# Fitting an antibody to a charged helix on peptide deformylase

How do you grip a helix that is both greasy and positively charged? At this site on bacterial peptide deformylase, hydrophobic side chains sit among arginines and a lysine, so an antibody Fv has two kinds of chemistry to satisfy in a small space. All structures and binding effects here are computed, not measured.

Target: MAILDILIWPDPRLLEVSQPVTEIDDDLRQLASDMLETMYDADGVGLAAPQVGIRKRMVIVDIHAGADERPSGEKPLVLINPEFTHKEGALSWEEGCLSVPGELGEVTRSAKVTMKYMDLEGQEHVVEADGLKAVALQHECDHLDGKLFVDYLSRLKRNVIRRRMNKLRAERAAGA

Starting Fv: VH: DVQLQESGPSLVKPSQTLSLTCSVTGDSINDDFWSWIRKFPGNRLEYMGYVDDNGDTDYNPSLKSRISITRDTSKNQYYLDLNSVTTEDTATYYCANFVLGYWGQGTLVTVSA VL: DIVLTQSPATLSVTPGNSVSLSCRASQSIGKDLHWYQQKSHESPRLLIKFANERLSGIPSRFSGSGSGTDFTLSINSVETEDFGMYFCQQVVGSPYTFGGGTKLEIK

Predicted complex (target, then binder):
Amino acid sequence: MAILDILIWPDPRLLEVSQPVTEIDDDLRQLASDMLETMYDADGVGLAAPQVGIRKRMVIVDIHAGADERPSGEKPLVLINPEFTHKEGALSWEEGCLSVPGELGEVTRSAKVTMKYMDLEGQEHVVEADGLKAVALQHECDHLDGKLFVDYLSRLKRNVIRRRMNKLRAERAAGA
Amino acid sequence: DVQLQESGPSLVKPSQTLSLTCSVTGDSINDDFWSWIRKFPGNRLEYMGYVDDNGDTDYNPSLKSRISITRDTSKNQYYLDLNSVTTEDTATYYCANFVLGYWGQGTLVTVSA
Amino acid sequence: DIVLTQSPATLSVTPGNSVSLSCRASQSIGKDLHWYQQKSHESPRLLIKFANERLSGIPSRFSGSGSGTDFTLSINSVETEDFGMYFCQQVVGSPYTFGGGTKLEIK
């Protein structure tokens, strides 16, 4: 179990398109485990493999991260080769991202989604989601295509965020 | 600290081209968005355009094809050319990065016969 | 073009009192609104960016609020140095239009 380094936008590796997973092996299971540990350590509800420098189409989502209690039967999702099969409606949400620390932005997403994916055992699943879960799934899947929530903001708002991120990266390089 | 300073003529004749220079110190114009904004008599502010970190421009449609904003990154300067001026172009001209709050002192340009 | 309507055009206040200045957008702009102060013979001074983010060095008596179409700049306990013009600017999309301004003057 390891805490992985999370890439900070505008790191160019965050802009790369991730490749399909073709084999579900113990290295991939270890990556998923390390990603979950990394997400919880950073107080996140989602993480995509490209955010830790791995160009594979795998994301994790746990909207109940840090909650005292989980709804019965709710588990963290590990989603391999996710594909949206339905999107409907519109929902605006103040989004944050572990790759854009300390920043929030209002993004409009589809309000409801249906997604198929493979789990770590190679079994295909379908998930229907709304609310935060729908937002999180869309947010994390954007990372697989090199998109971040800042890409939905005005150019000027994105530029303010970029300057703040570059300052943060310089501070971490000097003091970390 | 970042400083912006406008320079150029204070008087331009109608139908001529108004040309201004913005000199930037304390930051690089290779990054961010660098704008021209003017203030008319009567306290009306108008966004004119910008040049961005890629050298691409955005122009207020009200200035149509009369405006050109360019830059010289080796001098850390950017420029305004406004063609075919009329007396209605009389204004105080500012260079600015209005997102970060950097403004020049402004230069009054009078368009008069 | 997105039109910004500022009201009132002129606001007279006795120093020590609090005021609110209004800016209304012709369509939703989220929180992409800047507030400026401009005194005679000076350049515009950015006070608040993105509706409610006060810039470093701006006194805490200035605050911004609102989203969508209705925005407010509040000045608690106006000081004599606060008199002058106040402008809003939308920063959601080009052309990045300004409001017509509110003159804050001594009563």

Numbering is sequential along each chain. H: and L: mark the binder's heavy and light chains, and unprefixed residues belong to the target. Each variant is compared with the parent sequence, the best design so far.

## H:V99->I and H:L100->K

In CDR-H3, H:V99 rests against L156 and V160, and H:L100 against R163.

Q: Is this variant likely to gain or lose affinity?

A: It is likely to lose a great deal, and its pose is uncertain. Lysine may repel R163, or isoleucine may crowd the helix.

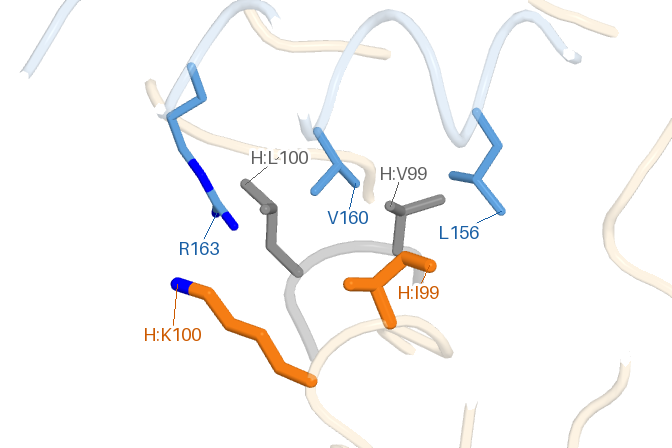
H:V99->I and H:L100->K near L156, V160 and R163, with old side chains gray, new ones orange and the target blue. The close-ups each come from a single predicted structure, whose polar contacts are dashed; the text counts only contacts that most of the models share.

## H:D32->K

H:D32, in CDR-H1, forms a salt bridge with R163 and a hydrogen bond with N159.

Q: Is the change harmful or helpful?

A: Harmful, by prediction. No reliable pose emerges, but losing the acidic partner of R163 is a plausible cause.

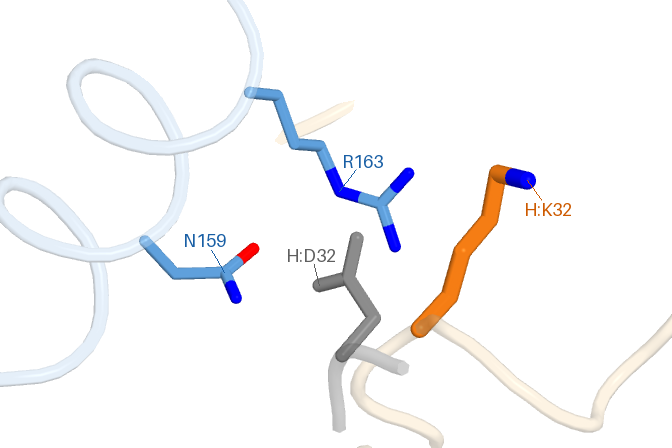
H:D32->K near N159 and R163.

## H:V99->T and L:F50->G

H:V99 covers L156 and V160, while L:F50, in CDR-L2, lies against K157 and V160.

Q: Does this variant outperform the parent sequence?

A: No, it is predicted to fall far short, with no trustworthy placement. Both changes remove hydrophobic surface around V160, which probably matters.

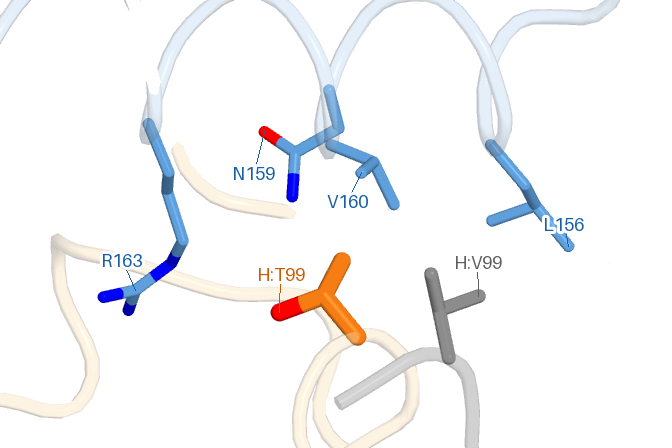
H:V99->T, laid onto the parent's pose, near L156, N159, V160 and R163.

## L:F50->L and L:Y96->V

L:F50 meets K157 and V160, and L:Y96, in CDR-L3, meets L156.

Q: Does binding go up, go down or stay flat?

A: Down, computationally, and the pose is unresolved. Smaller aliphatic side chains may not fill the space left by two rings.

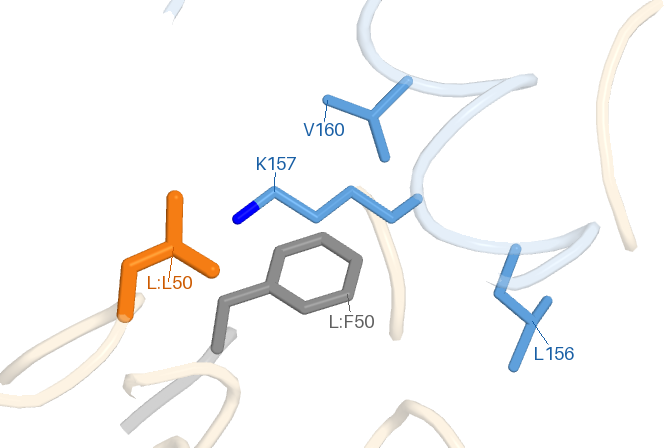
L:F50->L near L156, K157 and V160.

## H:L100->I and L:Y96->R

H:L100 leans on R163, and L:Y96 on L156.

Q: Does this variant gain or lose affinity?

A: It loses heavily in the prediction and finds no dependable pose. Arginine seems ill suited to a cationic helix, though the isoleucine could share the blame.

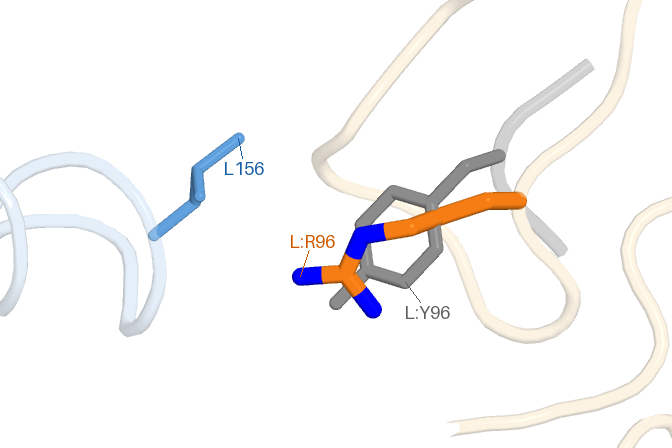
L:Y96->R near L156.

## H:F33->T and H:D53->Q

H:F33, in CDR-H1, spans R155, L156 and N159. H:D53, in CDR-H2, has no lasting target contact.

Q: What happens to binding with these changes?

A: Modelled binding stays about level. Threonine keeps only L156, and glutamine grazes N159 and R162. L:D32 gains a hydrogen bond to S154, while the H:D32–N159, L:F50–V160 and L:E53–R164 contacts disappear. The phenylalanine ring looks dispensable.

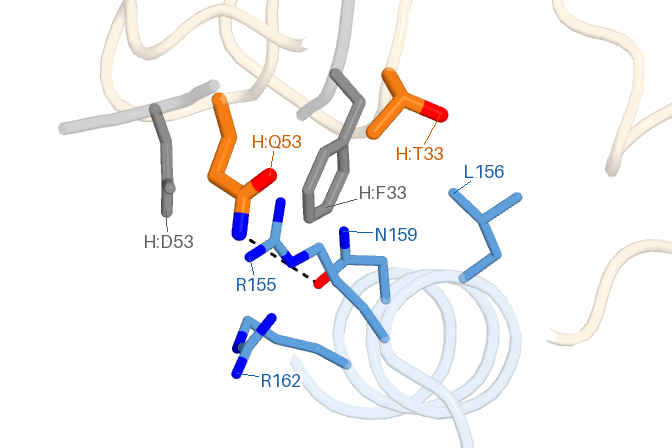
H:F33->T and H:D53->Q near R155, L156, N159 and R162.

## H:D32->Q and L:V92->T

H:D32 pairs with R163 and N159, while L:V92, in CDR-L3, just brushes S154.

Q: Is a gain or a loss of affinity more likely?

A: A loss is predicted, with the pose in doubt. Glutamine, like lysine earlier, cannot form the salt bridge to R163, though the threonine's role is not isolated.

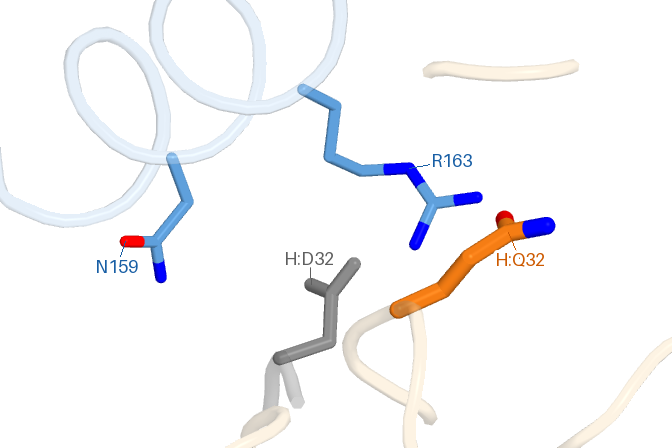
H:D32->Q near N159 and R163.

## H:F33->E

The H:F33 ring lies across R155, L156 and N159.

Q: Does this change help or harm?

A: It is predicted to help greatly, and the variant becomes the parent sequence. Glutamate lies along R155 and forms a salt bridge with it, probably a better match for arginine than a neutral ring. H:V99 now reaches N159 and L:F50 reaches L156, while the H:D32–N159, L:E53–R164 and L:Y96–L156 contacts lapse.

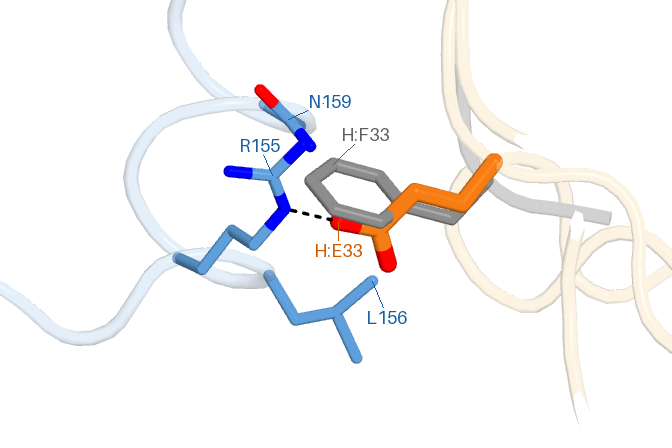
H:F33->E near R155, L156 and N159.

## H:E33->Y

H:E33 runs alongside R155 and pairs with its charge.

Q: Does this variant bind better than the parent sequence?

A: No, its computed binding is far weaker. Tyrosine hydrogen-bonds to R155 and touches L156 and N159. L:Y96 regains L156, but L:F50 and L:V91 lose it. A neutral hydrogen bond apparently cannot replace the salt bridge.

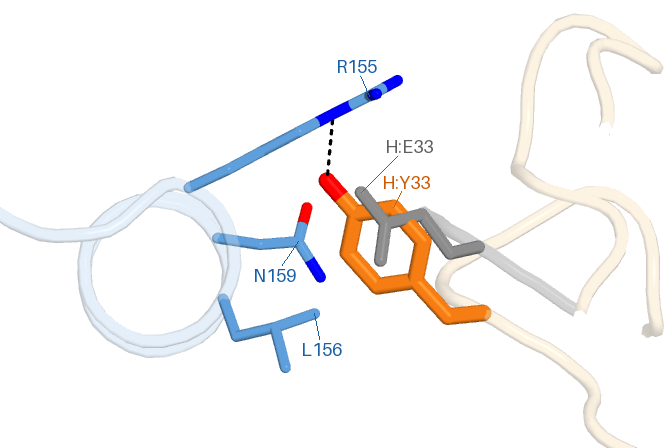
H:E33->Y near R155, L156 and N159.

## H:E33->W and H:L100->W

H:E33 holds R155 by salt bridge, and H:L100 sits against R163.

Q: Up, down or flat for binding?

A: Sharply down, in the model. H:W33 contacts R155 and L156, and H:W100 contacts V160 and R163. The missing salt bridge is again a likely cause, although the bulk of H:W100 may contribute.

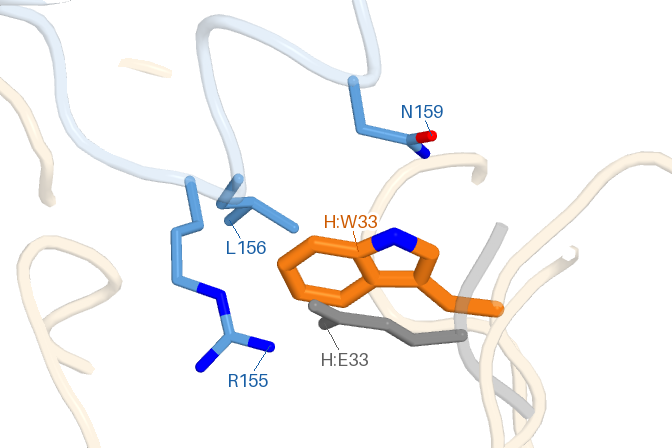
H:E33->W near R155, L156 and N159.

## H:D58->G and L:V91->T

H:D58, in CDR-H2, makes no consistent target contact. L:V91, in CDR-L3, touches L156.

Q: Is affinity gained or lost?

A: Gained, by prediction, so both changes enter the parent sequence. Threonine still touches L156, and glycine stays clear of the target. L:Y96 gains a hydrogen bond to R155, while H:Y50 loses its own, H:D52 loses its salt bridge to R155, and H:V99 leaves L156. These shifts do not clearly explain the gain, and neither change can be credited alone.

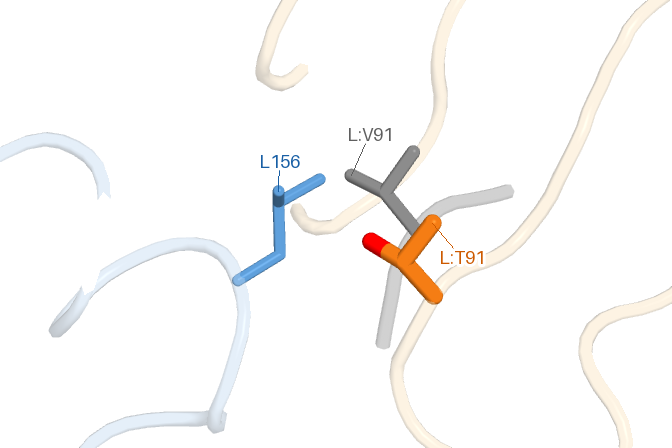
L:V91->T near L156.

## H:D53->Y

H:D53 has no stable contact with the target.

Q: How does binding respond?

A: It is expected to deteriorate, even though tyrosine reaches R162. Losing a negative charge near the helix might cost something, but the contacts do not explain the drop.

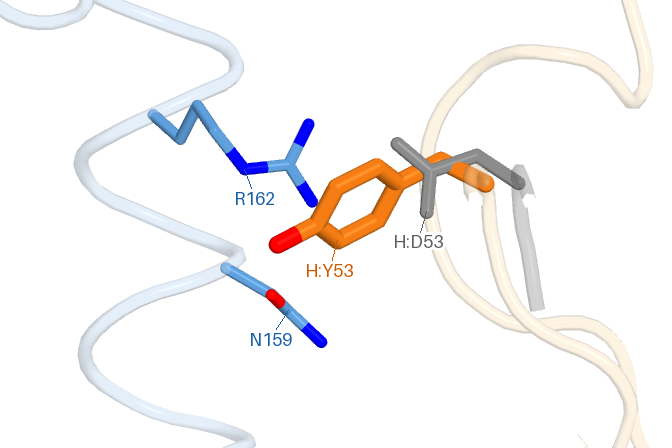
H:D53->Y near N159 and R162.

## H:N30->T and L:V92->E

Neither H:N30, in CDR-H1, nor L:V92 steadily touches the target in this parent sequence.

Q: Is affinity likely to rise or fall?

A: It is predicted to fall. Threonine makes no lasting contact, and glutamate only skims S154. H:E33 no longer lies snugly along R155, H:V99 loses N159, and L:H34 loses L156, suggesting a looser fit.

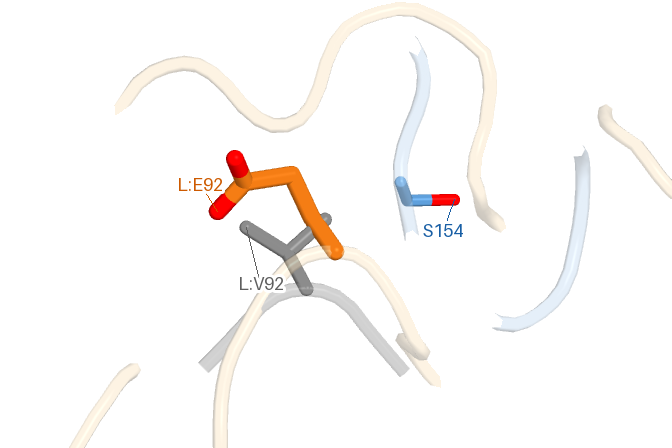
L:V92->E near S154.

## H:D31->E and H:D53->Y

H:D31, in CDR-H1, grazes R163, while H:D53 stays off the target.

Q: Is this pair harmful or helpful?

A: Neither, as predicted binding is about unchanged, and the parent sequence stays. Glutamate still grazes R163, tyrosine meets R162, and H:D32 settles against R163. Since the tyrosine alone does worse, H:D31->E may offset its cost.

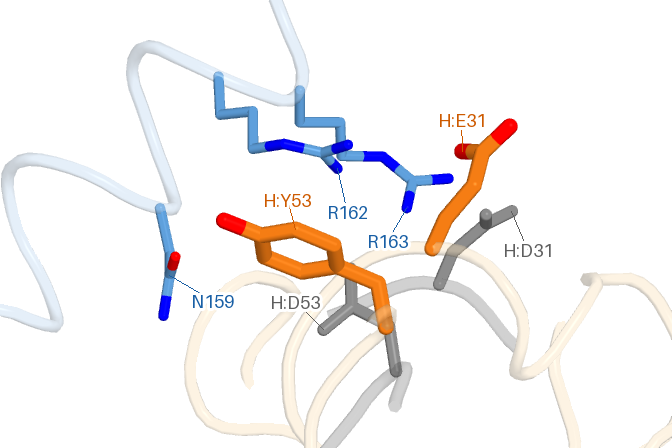
H:D31->E and H:D53->Y near N159, R162 and R163.

## H:F98->L and L:G93->K

H:F98, in CDR-H3, presses against L156. L:G93, in CDR-L3, has no regular target contact.

Q: Does this variant beat the parent sequence?

A: No, it is predicted to underperform. Leucine keeps L156, and lysine finds no partner. H:D52 regains its salt bridge to R155, but L:H34 and L:F50 lose L156, and L:Y96 loses its hydrogen bond to R155. Either the smaller side chain or the added positive charge could be responsible.

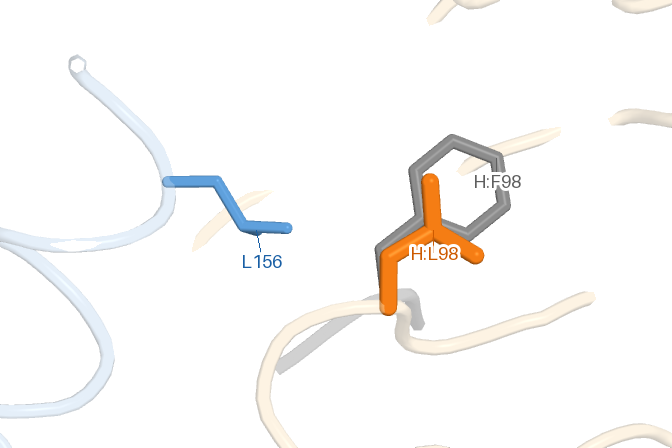
H:F98->L near L156.

## What this target wants

The best design carries H:F33->E, H:D58->G and L:V91->T. Its predicted binding is far better than the start's, with moderate confidence in the modelled interface.

Final Fv: VH: DVQLQESGPSLVKPSQTLSLTCSVTGDSINDDEWSWIRKFPGNRLEYMGYVDDNGDTGYNPSLKSRISITRDTSKNQYYLDLNSVTTEDTATYYCANFVLGYWGQGTLVTVSA VL: DIVLTQSPATLSVTPGNSVSLSCRASQSIGKDLHWYQQKSHESPRLLIKFANERLSGIPSRFSGSGSGTDFTLSINSVETEDFGMYFCQQTVGSPYTFGGGTKLEIK

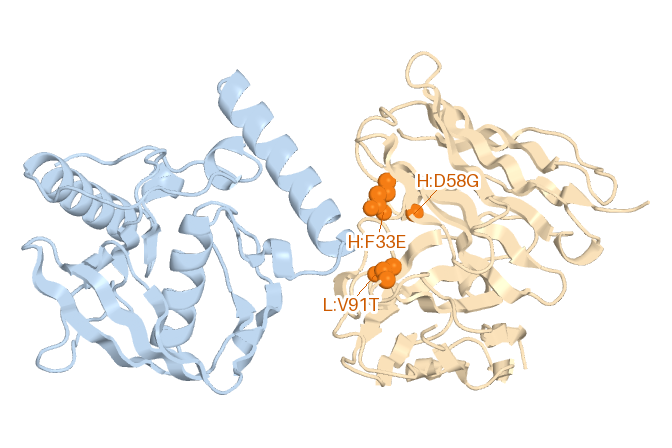
The final complex, with the target pale blue, the binder pale orange and side chains that differ from the start as orange spheres.

The predictions favor acids placed directly against the helix's positive charges: H:E33 at R155 above all, H:D27 and H:D32 at R163, and L:E53 at K157. Hydrogen bonds from H:E33 to N159, L:Y96 to R155 and L:D32 to S154 add to these.

They also favor close cover for the hydrophobic patch. H:F98, L:F50, L:H34 and L:T91 surround L156, H:V99 and L:F50 cover V160, and H:L100 lies against R163.

They argue against aromatics at H:33 and against removing the acid at H:32. Every variant that adds lysine or arginine, or shrinks the ring at H:F98 or L:F50, also fares worse, although most of that evidence comes from paired changes.